A nanobody against a Rhodospirillales nucleotidyl transferase domain

Our starting design is a nanobody of 125 residues, modelled against a polymerase nucleotidyl transferase domain-containing protein from Rhodospirillales. Every structure and every effect on binding here comes from computation, and none is a laboratory measurement.

Target sequence: MLKPGQVYVGEMKERRRPARGRPNVVDVTLRVPADKVEAVKSYAGRVSRQRQSITRDEVMAALRAHADIFRRFGVKGASLFGSVVRDEARPMSDVDLMVEFLPGQPGGLFRYVELKHALEGVLGRPVDLITKNNIKPRLKARILAECLPVFGDEVCEP

Starting nanobody: QVQLQESGGGTVQPGGSLKLSCSAAPEIGKILLDMGWFRQAPGQEREFVAGIYWRSGSAYYADSVKGRFTISRDNAMNAVYLQMNSVKAEDTAVYYCAAVVRFRRGGRLVLEIYWGQGTQVTVSS

Predicted structure:
């Protein structure tokens, strides 16, 4: 997770996604050096927390609790779409968010990316941020049909 | 991997001028949307200084540098420049070249910022 003021840098490494349909939990027994036991426990805890899918309600609550971020960057309205809206998000799924800005905002693309990173900080996972007027035509109808408002003016209209 | 190369940092007197340069690697020129500059003074967060929309050449600035700094570009060389005039002690910082790039992930276009390694600017009498 990015800290406030940090900007996500660089290339996303290509990755195979973990298999879907994971079992609930299992016990694992490992032989480790005695002086590494706490490091291994800490790692297992972090990995175990990453297995939890995020729900639509959790995303909605987090974004609504941080509406100040949208105001700071001149967002007129914002809406959720994609797998989170359908409650089909997998562990580590991106959160898809569509925004519309007030006139003259956000004042350049660097500010746009800063908004994206701030939202990623709030949600603890990647955010796919798009603007309504930059949606590929073939995707527009699908995105608008599943659109769920989270801030400000309605952006889900054609 | 290093995609941006800065140059031109150094020491300058208050009220003086300095010009920073940054070139983007040829392979990112096609995905390049904006270039610009950020800076970070000791003990402070990195802050935006100036940016330029790559296609149009329209520039935008932080209030603290407006009127004193000018950003410009050379599309053919994939380069951006920051002309720093009337410099002040508070302009002392490491200056980072930055680029907004567009690439695909999961069938969608995403925007990210690539960073240079930084160049030191010191304003001292």
């Amino acid at each position: 997770m990015l800290k406030p003021g940090q900007v996500y840098v660089g290339e996303m490494k290509e990755r195979r996604r973990p298999a879907r349909g994971r079992p609930n939990v299992v016990d694992v027994t490992l032989r480790v050096p005695a002086d590494k036991v706490e490091a291994v426990k800490s790692y297992a805890g972090r990995v175990s927390r990453q297995r939890q899918s995020i729900t639509r309600d959790e995303v909605m609550a987090a974004l609504r609790a941080h509406a100040d971020i949208f105001r700071r960057f001149g967002v007129k309205g914002a809406s959720l779409f994609g797998s989170v809206v359908r409650d089909e998000a997998r562990p580590m799924s991106d959160v898809d968010l569509m925004v519309e800005f007030l006139p003259g905002q956000p004042g350049g693309l660097f500010r746009y990316v800063e908004l994206k990173h701030a939202l990623e900080g709030v949600l603890g996972r990647p955010v796919d941020l798009i603007t309504k007027n930059n949606i590929k035509p073939r995707l527009k109808a699908r995105i608008l049909a599943e659109c769920l408002p989270v801030f400000g003016d309605e952006v889900c209209e054609p | 991997q290093v995609q941006l190369q800065e140059s031109g940092g150094g020491t300058v007197q208050p009220g003086g001028s300095l010009k920073l340069s940054c070139s983007a690697a040829p392979e990112i020129g096609k995905i390049l949307l904006d270039m610009g500059w950020f800076r970070q003074a000791p003990g402070q967060e990195r802050e935006f200084v100036a940016g330029i929309y790559w296609r149009s050449g329209s520039a935008y600035y932080a209030d603290s540098v407006k009127g004193r700094f000018t950003i410009s570009r050379d599309n053919a060389m994939n380069a951006v420049y920051l002309q720093m005039n009337s410099v002040k002690a508070e302009d002392t910082a490491v200056y980072y070249c930055a680029a907004v790039v567009r690439f695909r992930r999961g069938g969608r276009l995403v925007l990210e910022i690539y960073w240079g390694q930084g160049t030191q600017v010191t304003v001292s009498s």

Residues are numbered sequentially along each chain, without an antibody numbering scheme.

The nanobody sits against a helix of the target that presents Leu109, Phe110, Tyr112 and Val113. Around the target's Phe110 gather the binder's Asp34 from CDR1, Phe38 and Phe48 from the framework, Tyr60 from CDR2, and Ala98, Val100 and Ile113 from CDR3. Next door, the target's Leu109 rests against the binder's Leu33, Asp34 and Val100, and its backbone forms hydrogen bonds with the binder's Asp34 and Tyr60. That tyrosine also lies over Gly107 and Gly108, in the target loop leading into the helix.

Further along, the binder's Leu111 meets the target's Tyr112, and the binder's Ile113 meets the target's Val113. The binder's Arg108 forms salt bridges with Asp96 and Asp128 on the target's strands. In each round we make a mutation in the best design so far, the baseline, and compare the two.

1. We mutate Lys30 to Phe in the binder's CDR1, and predicted binding stays about the same. Neither the flexible, charged lysine nor the aromatic ring keeps a steady contact with the target. The pose shifts, and the binder's Arg108 picks up a further salt bridge, to the target's Asp94, but this brings no clear benefit. The starting design remains the baseline.

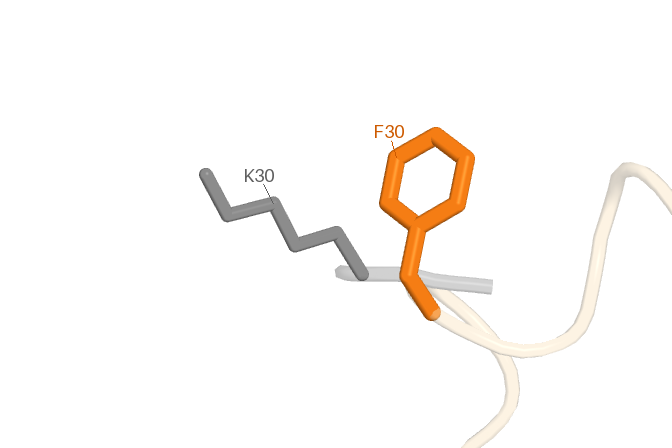
Lys30 to Phe, with no target residue near enough to draw; close-ups show the old side chain in gray, the new one in orange and target residues in blue. Throughout, dashed lines are the polar contacts of just the one model drawn; the text follows the consensus of the predictions, so the two can differ.

2. We mutate Arg108 to Gly in the binder's CDR3, which is expected to leave affinity essentially unchanged. Arginine pairs its positive charge with the target's Asp96 and Asp128. Glycine has no side chain, so those salt bridges go, and the pose shifts. Why does this cost so little? One possibility is that exposed charges interact almost as well with water as with each other, so pairing them yields little net gain. We keep Arg108.

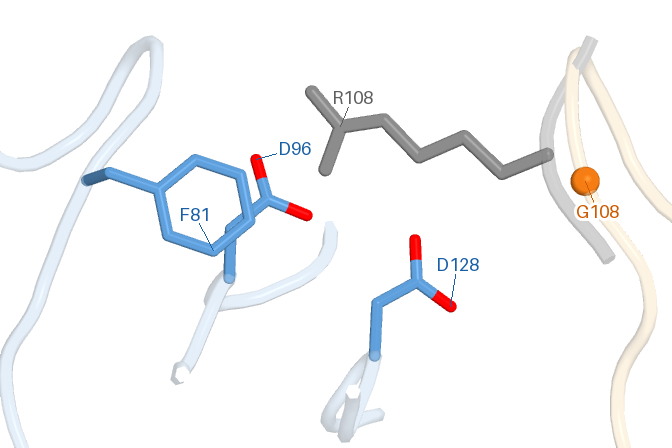
Arg108 to Gly, shown with the target's Phe81, Asp96 and Asp128.

3. Changing Gly36 to Phe, in the binder's CDR1, is predicted to impair binding severely. The glycine only grazes the target's Phe110, and with phenylalanine in its place the complex has no reliable pose, so we cannot describe new contacts. The likely explanation is that glycine's lack of a side chain leaves room for the target's ring, and a ring supplied by the binder competes for that room. Gly36 stays.

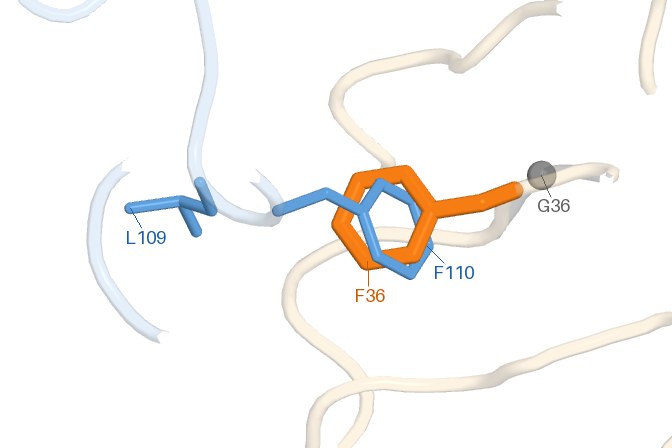
Gly36 to Phe, with the variant laid onto the earlier design's pose beside the target's Leu109 and Phe110.

4. With Arg102 to Met, in the binder's CDR3, we expect neither a stronger nor a weaker binder. The mutation trades a positive charge for a flexible, nonpolar chain, and neither side chain holds on to the target. The modelled pose is different, yet it fares about as well, and we leave the baseline alone.

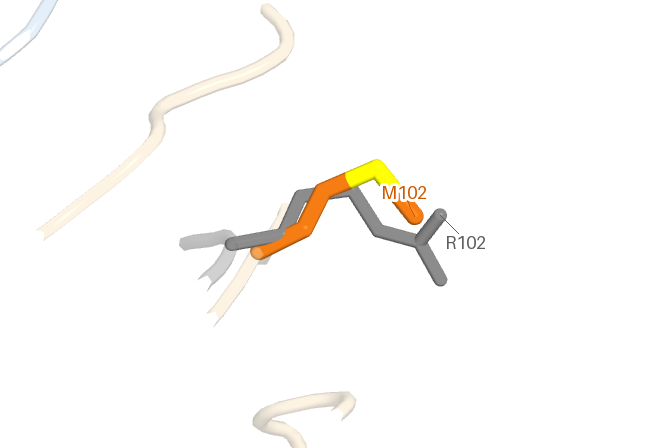
Arg102 to Met, with the old binder laid onto the new pose and no target residue close enough to show.

5. We mutate Arg104 to Lys in the binder's CDR3, and the predicted effect on binding is negligible. This is a conservative exchange that keeps the positive charge while replacing the flat guanidinium group with an amine. Neither residue has a lasting partner on the target, which probably explains the indifference. The mutation is not carried forward.

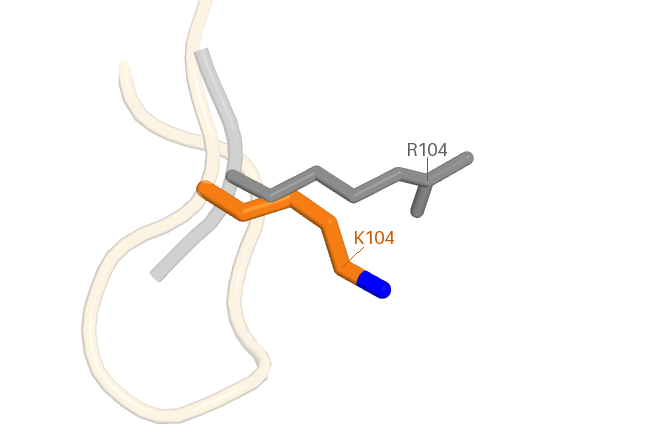
Arg104 to Lys, with the old binder laid onto the new pose and no target residue in drawing range.

6. At the same binder position, Arg104 to Ile is expected neither to help nor to hurt. Now the charge is gone and the side chain is branched and hydrophobic, but it too makes no steady target contact. Taken with the lysine, this suggests that the interface is insensitive to charge at this position. The baseline keeps its arginine.

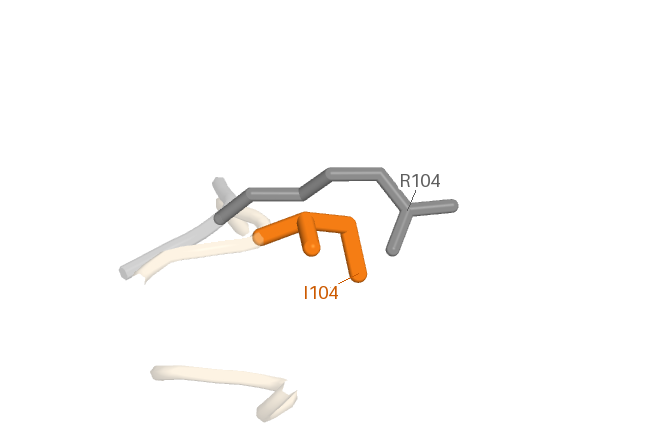
Arg104 to Ile, with the old binder laid onto the new pose and no target residue nearby to draw.

7. We mutate Val100 to Tyr in the binder's CDR3, and this is expected to reduce affinity. Valine fits against the target's Leu109 and Phe110. Tyrosine touches both and reaches the target's Val113 as well, while the pose shifts. The binder's Phe48 and Tyr60 now lean on the target's Arg111, and Tyr60 gains a hydrogen bond to the backbone of the target's Phe110.

So we have new contacts and a poorer prediction. A reasonable inference is that the large ring pushes the helix out of a seat that the compact valine suits better. We retain Val100.

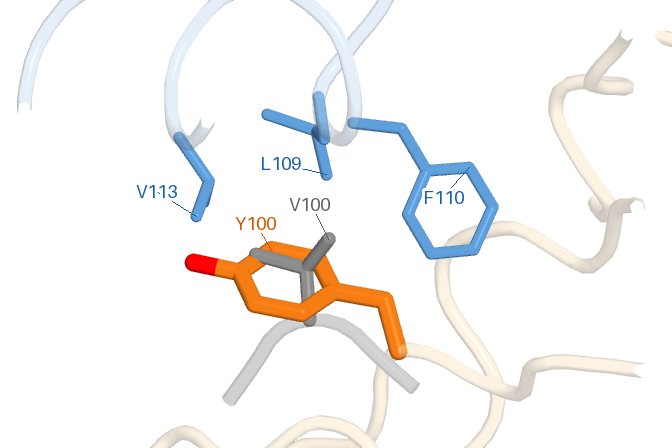
Val100 to Tyr, shown with the target's Leu109, Phe110 and Val113.

8. Changing Arg105 to Asn, in the binder's CDR3, makes no real difference to predicted affinity. A long, charged side chain becomes a short, neutral amide. The pose shifts, but the position lacks a steady target contact both before and after, so there appears to be little to lose or gain. The baseline is unchanged.

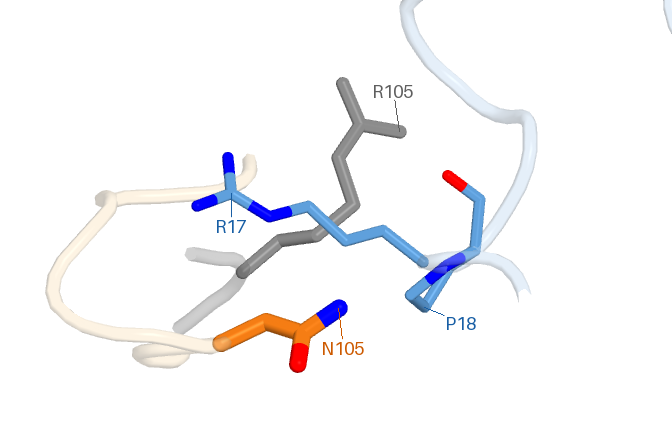
Arg105 to Asn, with the old binder laid onto the new pose and the target's Arg17 and Pro18 drawn.

9. We mutate Asp34 to Glu in the binder's CDR1, and this is predicted to improve binding. Both residues hydrogen-bond to the backbone of the target's Leu109 and lie against its Leu109 and Phe110. A carboxylate suits the start of a helix, where backbone NH groups lack partners within the helix itself.

Glutamate is longer by a methylene group, and that reach may let it make the bond with the helix more comfortably seated. As the pose shifts, the binder's Tyr60 loses its hydrogen bond to the target's Leu109 backbone, and the binder's Arg108 gains a salt bridge to the target's Asp94. That bridge also appeared in round 1 without benefit, so it is unlikely to be the whole explanation. The Glu34 design becomes the baseline.

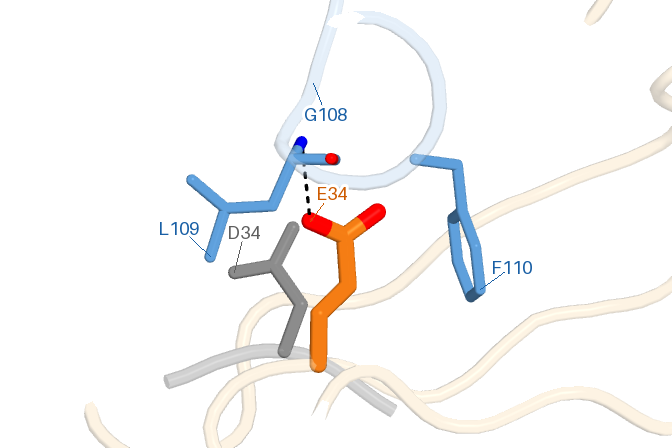
Asp34 to Glu, shown with the target's Gly108, Leu109 and Phe110.

10. With Trp54 to Ile, in the binder's CDR2, expected affinity holds about level. Losing a large aromatic ring could be costly if it were buried against the target, but neither tryptophan nor isoleucine is in steady contact here. We keep Trp54.

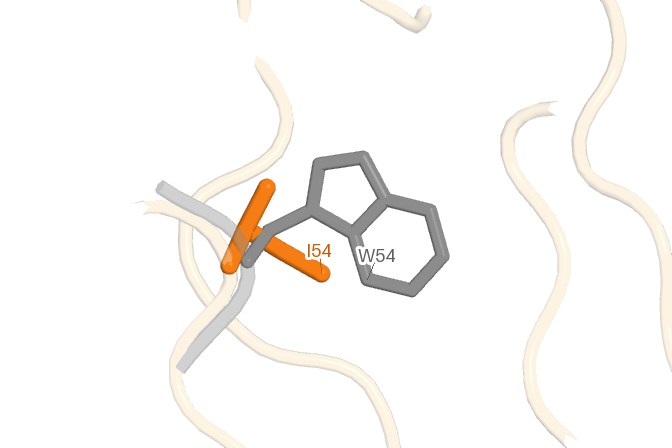
Trp54 to Ile, with no target residue close enough to appear.

11. We mutate Glu112 to Met in the binder's CDR3, and the result is expected to be a weaker binder. In the current baseline, this glutamate hydrogen-bonds to His117, further along the target's helix. Methionine is of similar length but has no carboxylate. It finds no steady contact, and the pose shifts. The loss of a polar anchor on the helix is the plausible cause, and Glu112 stays.

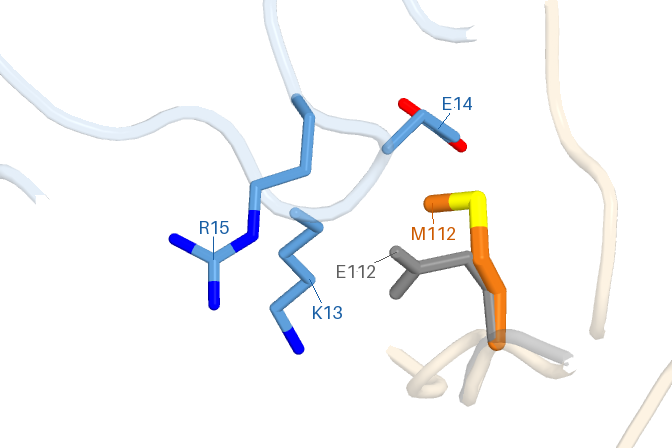
Glu112 to Met, with the old binder laid onto the new pose and the target's Lys13, Glu14 and Arg15 drawn.

12. We mutate Lys30 to Phe in the binder's CDR1, now alongside Glu34, and it is expected to enhance affinity. As in round 1, neither side chain makes steady contact with the target, so the contacts do not explain the result. An indirect effect on the shape of CDR1 is conceivable, but that is conjecture. We can say that the same mutation fares differently on a different baseline. The design with Phe30 and Glu34 takes over as the baseline.

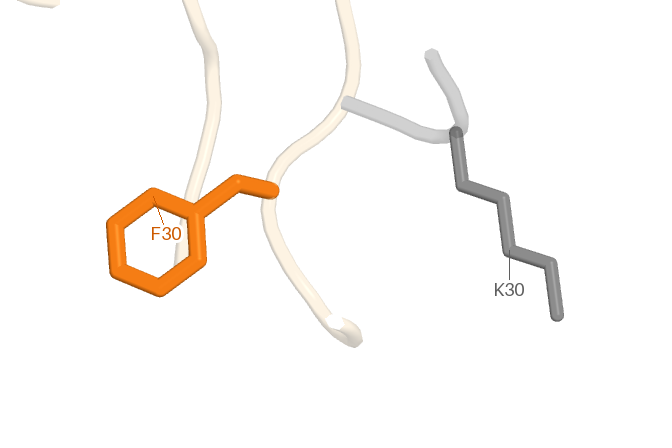
Lys30 to Phe, with the old binder laid onto the new pose and no target residue near enough to include.

13. Changing Ala98 to Val, at the base of the binder's CDR3, is expected to hurt binding badly. Alanine and valine both touch the target's Phe110. The binder's Phe48 even regains a contact with that ring, which it no longer held in the baseline. The contacts alone therefore do not account for the drop. Most likely, valine's extra methyl groups crowd a snug pocket and keep the target's ring from settling in. We keep Ala98.

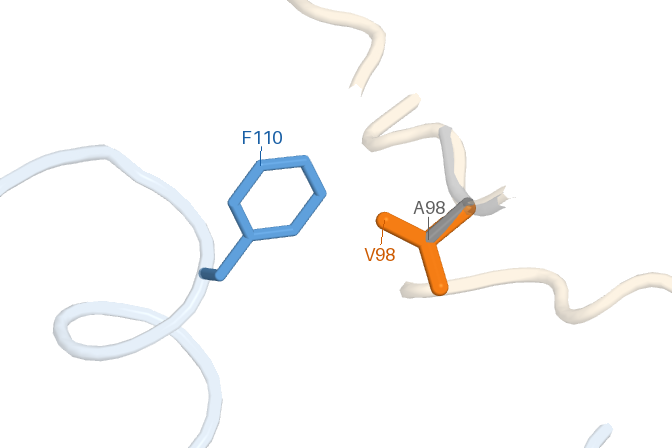
Ala98 to Val, with the old binder laid onto the new pose and the target's Phe110 drawn.

14. We mutate Val101 to Ala in the binder's CDR3, and predicted binding is much as before. Although its neighbour Val100 lies against the target, this position makes no steady contact with either side chain. Neighbours in an extended chain often point in opposite directions, which may be why trimming this one matters so little. The mutation is set aside.

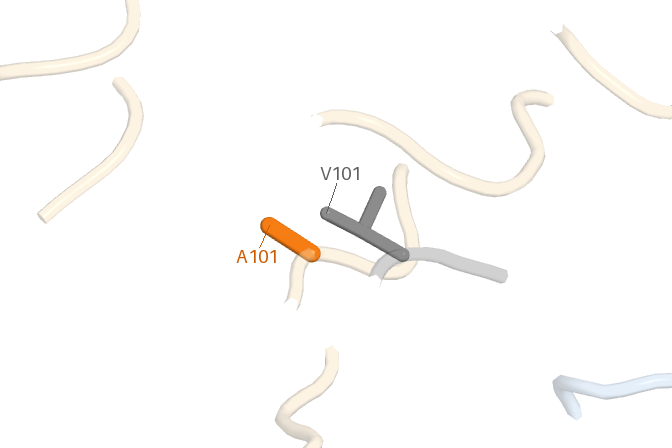
Val101 to Ala, with no target residue within drawing distance.

15. With Ser56 to Gly, in the binder's CDR2, we expect no appreciable change in affinity. The mutation removes a hydroxyl group and allows the backbone more freedom, but neither residue engages the target steadily. The baseline keeps Ser56.

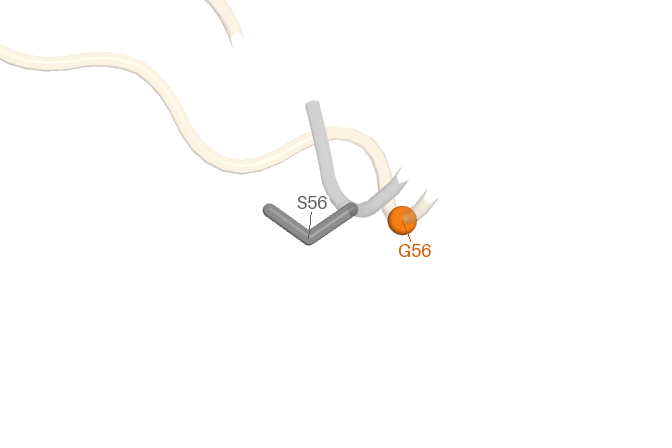
Ser56 to Gly, with no target residue close enough to draw.

The best design overall is the one from round 12, carrying Asp34 to Glu and Lys30 to Phe. It is predicted to be a much stronger binder than the starting design, although confidence in its modelled interface is only moderate.

Final nanobody: QVQLQESGGGTVQPGGSLKLSCSAAPEIGFILLEMGWFRQAPGQEREFVAGIYWRSGSAYYADSVKGRFTISRDNAMNAVYLQMNSVKAEDTAVYYCAAVVRFRRGGRLVLEIYWGQGTQVTVSS

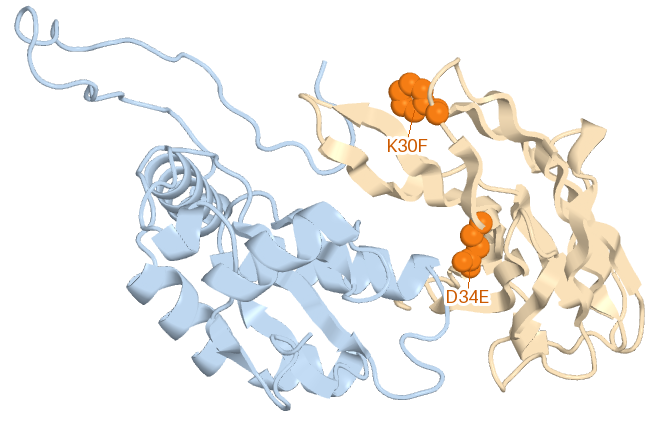
The whole final complex, with the target in pale blue, the binder in pale orange and the side chains that differ from the start as orange spheres.

In this model, the binder's Tyr53 joins the residues around the target's Leu109, while the binder's Tyr60 rests only on the target's Gly107 and Gly108. The binder's Leu111 spans the target's Tyr112 and Val113. The binder's Glu112 forms a salt bridge with the target's Lys116 as well as its hydrogen bond to the target's His117.

So what does this target want from a binder? The predictions favor a close hydrophobic fit around its Leu109 and Phe110, with room left for the ring. On the binder, that means glycine at 36, alanine at 98 and a compact valine at 100. The binder's Leu33, Phe38, Tyr53, Tyr60, Leu111 and Ile113 complete the surface, though none was varied.

The predictions also favor carboxylates along the helix: glutamate over aspartate at binder position 34, against the target's Leu109 backbone, and glutamate over methionine at binder position 112, facing the target's Lys116 and His117. Phenylalanine is preferred at binder position 30 when Glu34 is present, for reasons the contacts leave open. The salt bridges from the binder's Arg108 looked dispensable in the starting design, and the mutations tried at binder positions 54, 56, 101, 102, 104 and 105 mattered little. What the predictions disfavor is removing the carboxylate at binder position 112 and, above all, adding bulk around the target's Phe110, even when that bulk brings new contacts.